# A minibinder at the surface of peptide deformylase

A phenylalanine at the start of a helix marks this site on bacterial peptide deformylase, the enzyme that removes the formyl group from newly made proteins. It offers a partner both an aromatic ring to lean against and a backbone to hydrogen-bond with.

Target sequence: MKLVTGEKTPVLRSNAQPVEKVTPEIRSLIRNMRKKMKEWHGVGLAAPQIGLNLQIFVAEIGYTPEYEGKFYAFINPQIISTSAKINEMEEGCLSIPLKAGTIKRHERVTIQGLNEMGKKVKVKASGFLARVFQHEVDHLNGKLFIDTASDMRNIAES

Starting binder, 65 residues: MSPEEKFRKFFKDELEELFGVKLSKRARKELDKLFDEYFEDPGKYSEWEVFAIASRIVIKYINDQ

This is the structural model for those sequences.
Amino acid sequence: MKLVTGEKTPVLRSNAQPVEKVTPEIRSLIRNMRKKMKEWHGVGLAAPQIGLNLQIFVAEIGYTPEYEGKFYAFINPQIISTSAKINEMEEGCLSIPLKAGTIKRHERVTIQGLNEMGKKVKVKASGFLARVFQHEVDHLNGKLFIDTASDMRNIAES
Amino acid sequence: MSPEEKFRKFFKDELEELFGVKLSKRARKELDKLFDEYFEDPGKYSEWEVFAIASRIVIKYINDQ
């Protein structure tokens, strides 16, 4: 599983295809995406970022080597409502290395789809979690944070 | 409030909401140390990365009272 980078890379700019059935292979893919996301120190990962044109993303916030964080997996996600209230924060992206930019996002969203077990889920999120969900759903629509970012800057290599 | 004070309050409030907790004294102290490091060298992290690291601090102390 290899990270896809570059703002013009075709799979990052395509509309991802729906998953028709949550198979054992899809569940295995999600587990591997979770592992790679953590290995790359990300809080979210969409399937296009690993070269797969599928409507799947994972997110996990707060994980350490000793502790699992709050984990989310969404298959065929849809943001079905958003708040009028907007907030701003710098974002980065594993697929656009060493860049940050300021992005306006909805303070709250309701997202629905299937989880890794193929069960219907609906999650109300606010703040940073809402931001991560909006960021990852953008990947499934061929959008990158740099498309709308202001105040772009470079991040030093660690 | 200064921009820095607003930043610290915003992040702490967002973390409490995300994890459904009240931040312990130990968590608040370590978070403030992280924010101090960020303000000393902002080129090292995006705000997104600072929030990700801060979230790990919250989880580290999740069972403190």

All structures and binding effects described here come from computation, not experiment. Each variant is compared with the parent sequence, meaning the best design up to that point.

In the starting model, that phenylalanine, the target's Phe128, meets Glu14 from the binder's first helix and Trp48 and Phe51 from its third. The binder loop leading into the third helix makes backbone hydrogen bonds to the target's Arg153 and Ala156.

## Serines in the loop and the third helix

Compared with the parent sequence, a binder with tryptophan in place of Ser46 is predicted to bind far worse. This loop serine only grazes the target's Glu90, Ala100, Arg153 and Ile155. The variant yields no reliable model of the complex, so its contacts are unknown, but there may be too little room for an indole ring.

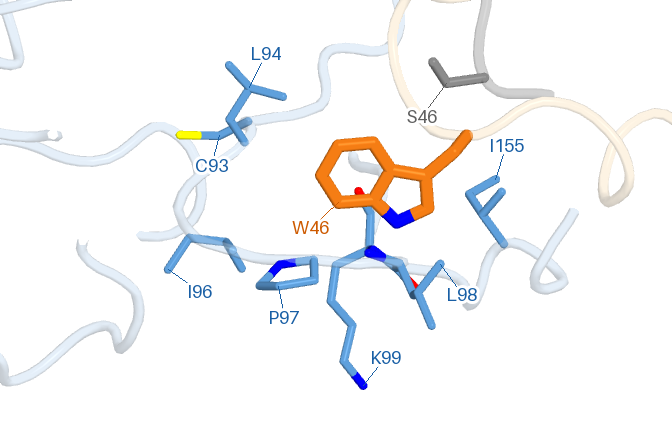
Tryptophan in place of binder Ser46, overlaid on the parent's pose near target Leu94, Pro97 and Ile155, with the old side chain gray, the new one orange and target residues blue. Here and below, any dashes link polar atoms that lie close in one sampled model; the discussion ignores those that don't recur across predictions.

The variant with arginine in place of Ser46 is probably a much weaker binder than the parent sequence. Arginine could in principle pair with the target's Glu90, but the target's Arg153 also lies close to this position. No dependable bound arrangement emerges, so the effects of length and charge cannot be separated.

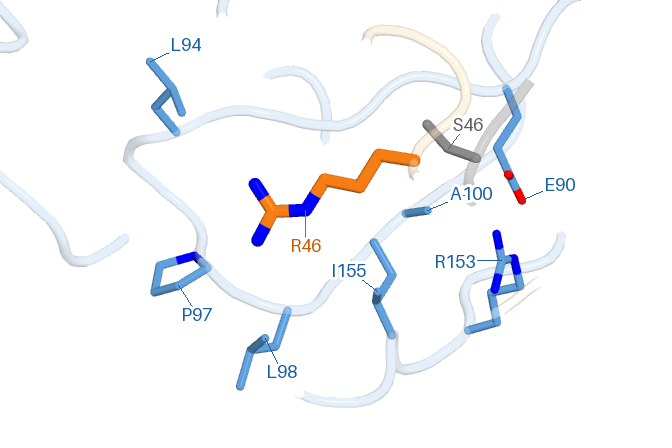
Arginine in place of binder Ser46, with target Glu90, Ala100 and Arg153.

Valine in place of Ser55 likely makes a far poorer binder than the parent sequence. This serine, in the third helix, lightly brushes the target's Ile61 and Gly62, and the variant cannot be placed on the target with confidence. A branched side chain may fit badly so near the target's backbone, and it offers no hydroxyl for hydrogen bonding.

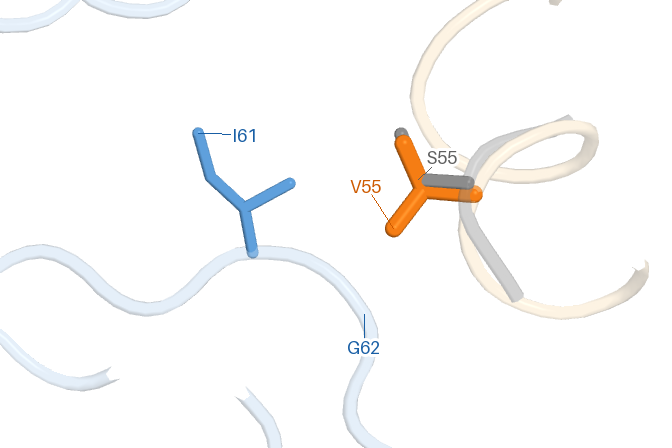
Valine in place of binder Ser55, with target Ile61 and Gly62.

With phenylalanine in place of Ser55, the design is expected to bind far worse than the parent sequence. Again the complex is too uncertain to read. Together with valine, the result suggests that this position needs something small or polar, despite the hydrophobic Ile61 facing it on the target.

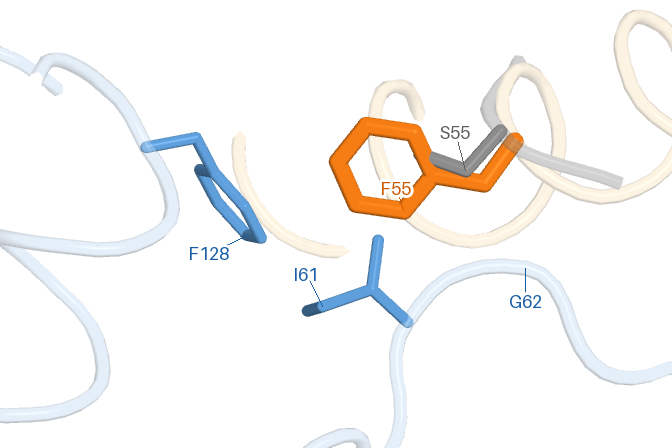
Phenylalanine in place of binder Ser55, with target Ile61, Gly62 and Phe128.

Back in the loop, the variant with tyrosine in place of Ser46 is probably much weaker than the parent sequence. Tyrosine keeps a hydroxyl but carries it at the far end of a rigid ring. No trustworthy model results, so crowding is only a plausible explanation.

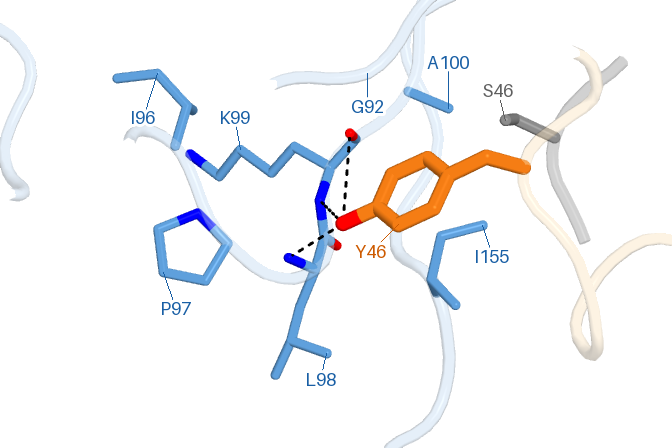
Tyrosine in place of binder Ser46, with target Gly92, Pro97 and Ala100.

Methionine in place of Ser46 likely gives a far poorer binder than the parent sequence. Although flexible and uncharged, it too leaves the binder without a well-defined position on the target. Greater size is what these replacements for Ser46 share, which suggests that light contact need not mean spare room.

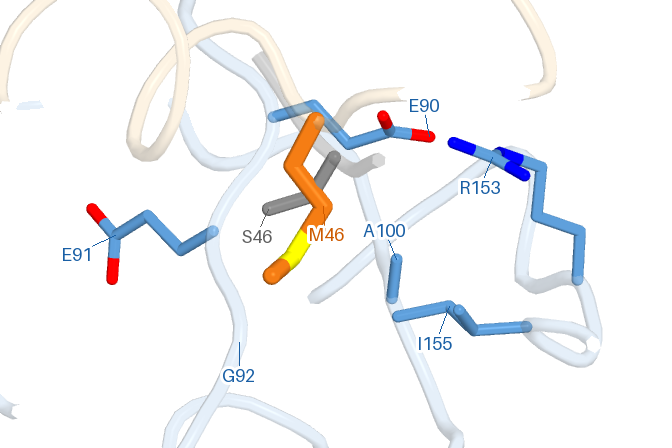
Methionine in place of binder Ser46, with target Glu90, Gly92 and Ile155.

## The first helix beside the target's Phe128

Relative to the parent sequence, aspartate in place of Glu14 is predicted to improve binding. The glutamate hydrogen-bonds to the backbone of the target's Phe128 but sits near another negative charge, the target's Glu107. Aspartate, one methylene shorter, keeps the bond, avoids that close approach and rests against the target's Gly127. Elsewhere, the binder's Ser55 gains a hydrogen bond to the backbone of the target's Gly62. Less repulsion and a closer fit probably both contribute, and Asp14 is carried forward.

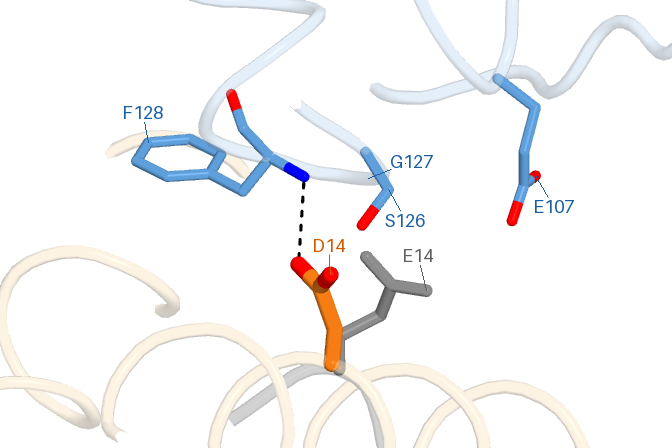
Aspartate in place of binder Glu14, with target Glu107, Gly127 and Phe128.

## Along the third helix

The variant with arginine in place of Glu47 is probably a much weaker binder than the parent sequence, which now contains Asp14. Glu47 lies near the like charge of the target's Glu90, but it also packs against that residue and the target's Met89. It makes two hydrogen bonds with Glu90, one from its own backbone and one from its side chain to the target's backbone. Arginine gives no credible model of the complex, and the glutamate's fit may be worth more than a complementary charge.

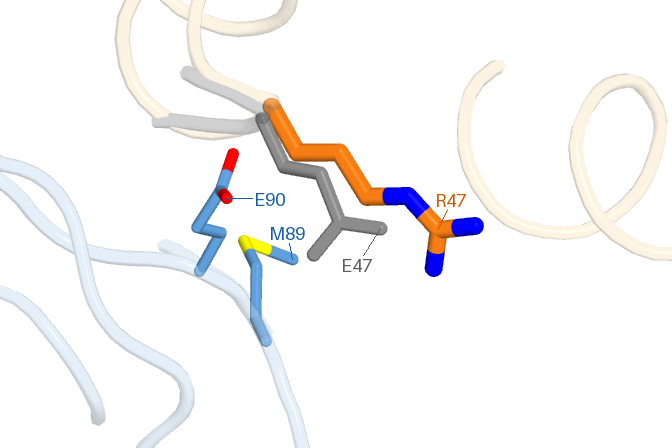
Arginine in place of binder Glu47, with target Met89 and Glu90.

Isoleucine in place of Trp48 likely leaves the binder far poorer than the parent sequence. The tryptophan nestles among the target's Val43, Glu91, Phe128, Arg131, Val132 and His135, while its backbone pairs with that of the target's Glu90. The variant's placement is unresolved. Isoleucine is also hydrophobic, but presumably cannot fill a pocket suited to a broad, flat ring.

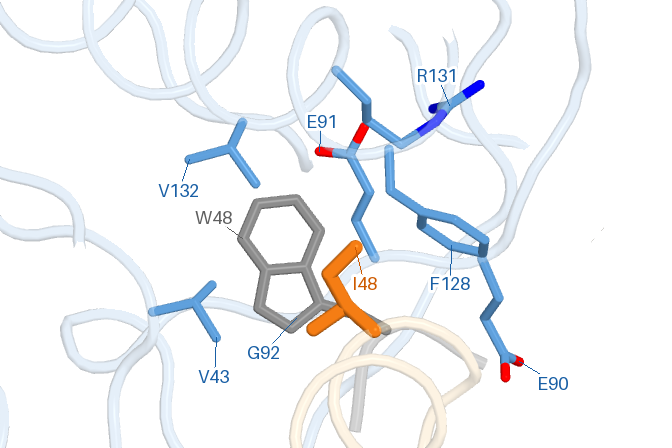
Isoleucine in place of binder Trp48, with target Val43, Phe128, Arg131 and Val132.

With lysine in place of Arg56, the design is computed to bind worse than the parent sequence. Lysine keeps the positive charge and the packing against the target's Gly62 and Thr64, but the binder's neighbouring Ser55 loses its hydrogen bond to the Gly62 backbone. Arginine's longer reach and flat guanidinium group may help to seat this stretch of helix.

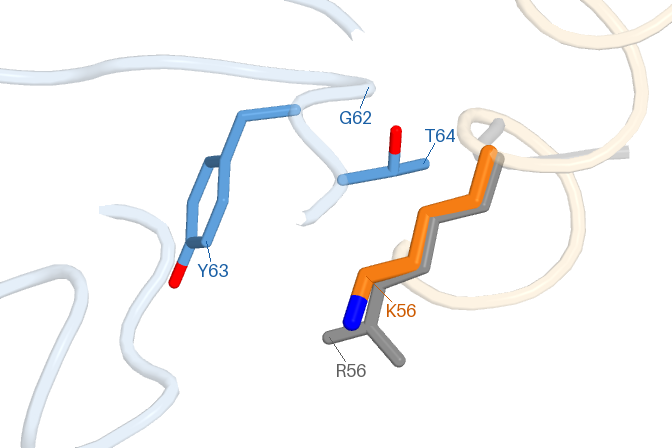
Lysine in place of binder Arg56, with target Gly62, Tyr63 and Thr64.

Set against the parent sequence, the variant with tyrosine in place of Arg56 is probably the weaker binder by far. The ring still touches the target's Thr64 but gives up Gly62, and the binder's Ile59 loses contact with the target's Tyr67. A rigid ring seems to follow this target loop less well than a flexible, basic side chain.

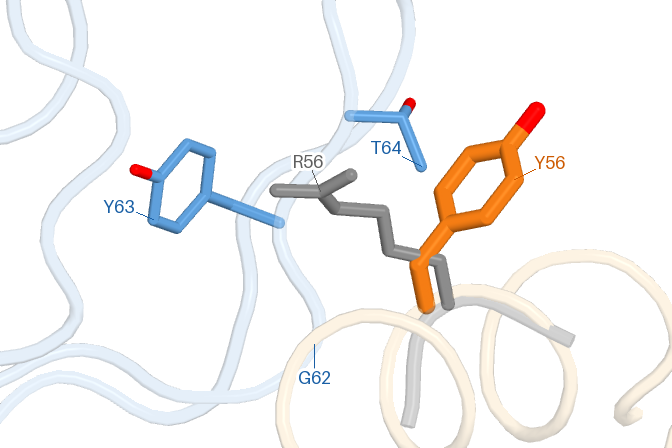
Tyrosine in place of binder Arg56, with target Gly62, Tyr63 and Thr64.

## The hydrophobic face of the first helix

Isoleucine in place of Leu18 likely makes a poorer binder than the parent sequence. Leucine lies against both Ile61 and Leu129 of the target. Isoleucine keeps Leu129 and shows a backbone hydrogen bond to the target's Lys70, but it loses Ile61, and the binder's Phe19 no longer rests on Lys70. Because the two side chains are isomers, the position of the branch is the probable cause.

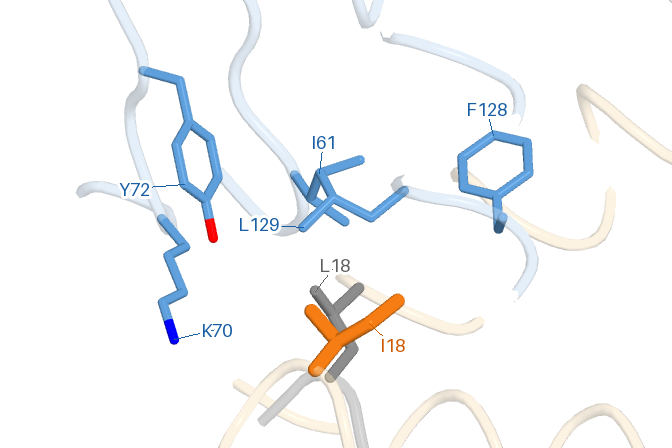
Isoleucine in place of binder Leu18, with target Ile61, Lys70 and Leu129.

## The loop and both ends of the third helix

Compared with the parent sequence, a binder with asparagine in place of Ser46 is predicted to bind far worse. Asparagine packs against the target's Glu90 and Ala100, which serine merely skims, so the contacts alone do not explain the loss. The result does fit the idea that this loop tolerates little added bulk, even when it is polar.

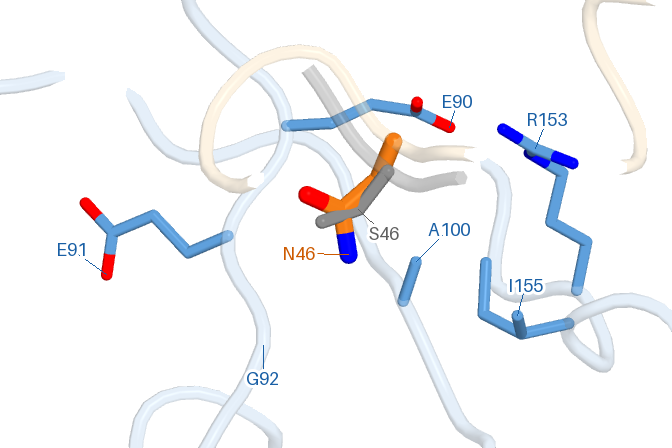
Asparagine in place of binder Ser46, with target Glu90, Ala100 and Arg153.

The variant with asparagine in place of Glu49 is probably a stronger binder than the parent sequence. The substitution removes a negative charge, but both side chains make only glancing contact with the target's Ile155. At the far end of the helix, the binder's Asn63 now packs against the target's Tyr67, and the binder's Asp64 hydrogen-bonds to it. Local contacts offer no explanation, though the helix may settle a little differently. Asn49 joins Asp14 in the parent sequence.

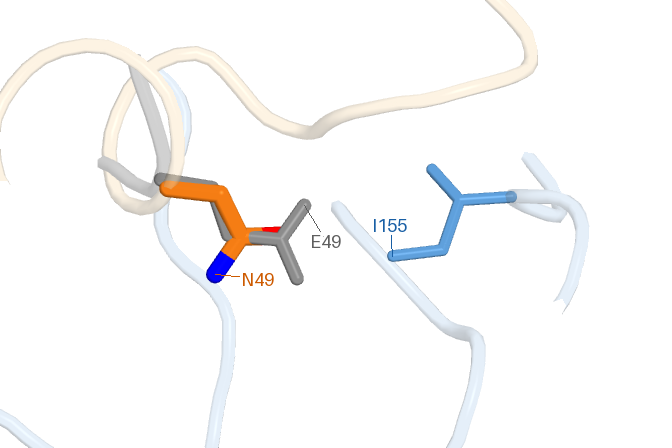
Asparagine in place of binder Glu49, with target Ile155.

Valine in place of Ile59 likely gives a better binder than the parent sequence. Valine keeps isoleucine's contacts with the target's Gly62 and Tyr67 using one carbon fewer. Elsewhere, a hydrogen bond seen in this parent, from the backbone of the binder's Leu18 to the target's Lys70, disappears. These contacts do not account for the gain, although the smaller group may sit more easily against the loop. Val59 is retained.

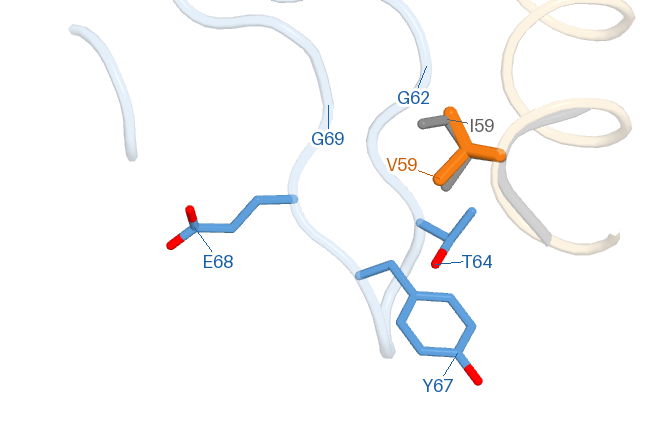
Valine in place of binder Ile59, with target Gly62, Thr64 and Tyr67.

With lysine in place of Glu47, the design is expected to bind worse than the parent sequence. Lysine removes the pairing of like charges, still packs against the target's Glu90 and keeps the hydrogen bond from its own backbone. However, it loses the target's Met89 and the side-chain bond to the Glu90 backbone. As with arginine here, the glutamate's specific fit appears to outweigh charge complementarity, and Glu47 stays.

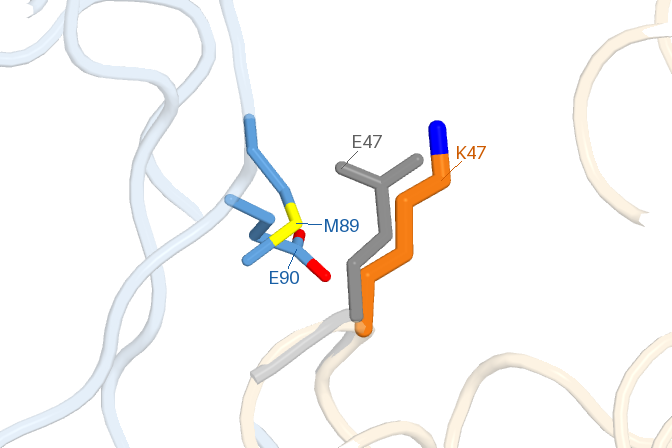
Lysine in place of binder Glu47, with target Met89 and Glu90.

## The interface as a whole

The best design combines Asp14, Asn49 and Val59. It is predicted to bind far better than the starting binder, and its interface is modelled with confidence.

Final sequence: MSPEEKFRKFFKDDLEELFGVKLSKRARKELDKLFDEYFEDPGKYSEWNVFAIASRIVVKYINDQ

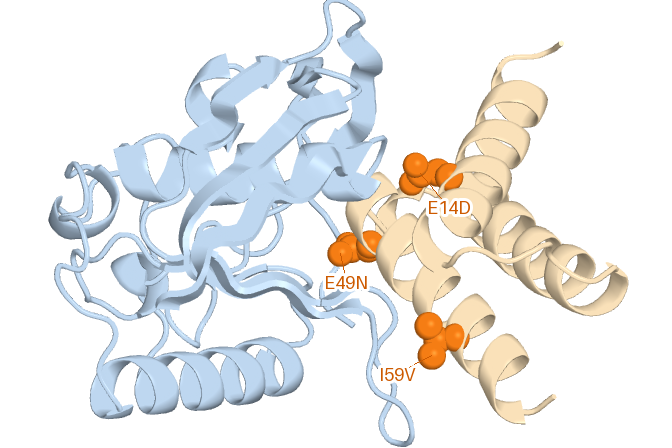
The whole final complex, with the target pale blue, the binder pale orange and the side chains that differ from the start as orange spheres.

The predictions favor a binder anchored by tryptophan at position 48, in the pocket lined by the target's Phe128, with glutamate at 47 bonded to the backbone of the target's Glu90. On the first helix, they favor a short acid at 14, clear of the target's Glu107, and leucine at 18 to span the target's Ile61 and Leu129. Along the target loop from Gly62 to Tyr67, the preferred binder residues are serine at 55, arginine at 56 and a compact valine at 59. At the peripheral position 49, a neutral amide is preferred to glutamate.

The same predictions argue against enlarging the binder's Ser46 or Ser55, reversing the charge at 47, or giving up the indole at 48. Even close relatives, such as isoleucine at 18 and lysine at 56, are expected to weaken binding, so side-chain shape appears to count here as well as chemical class.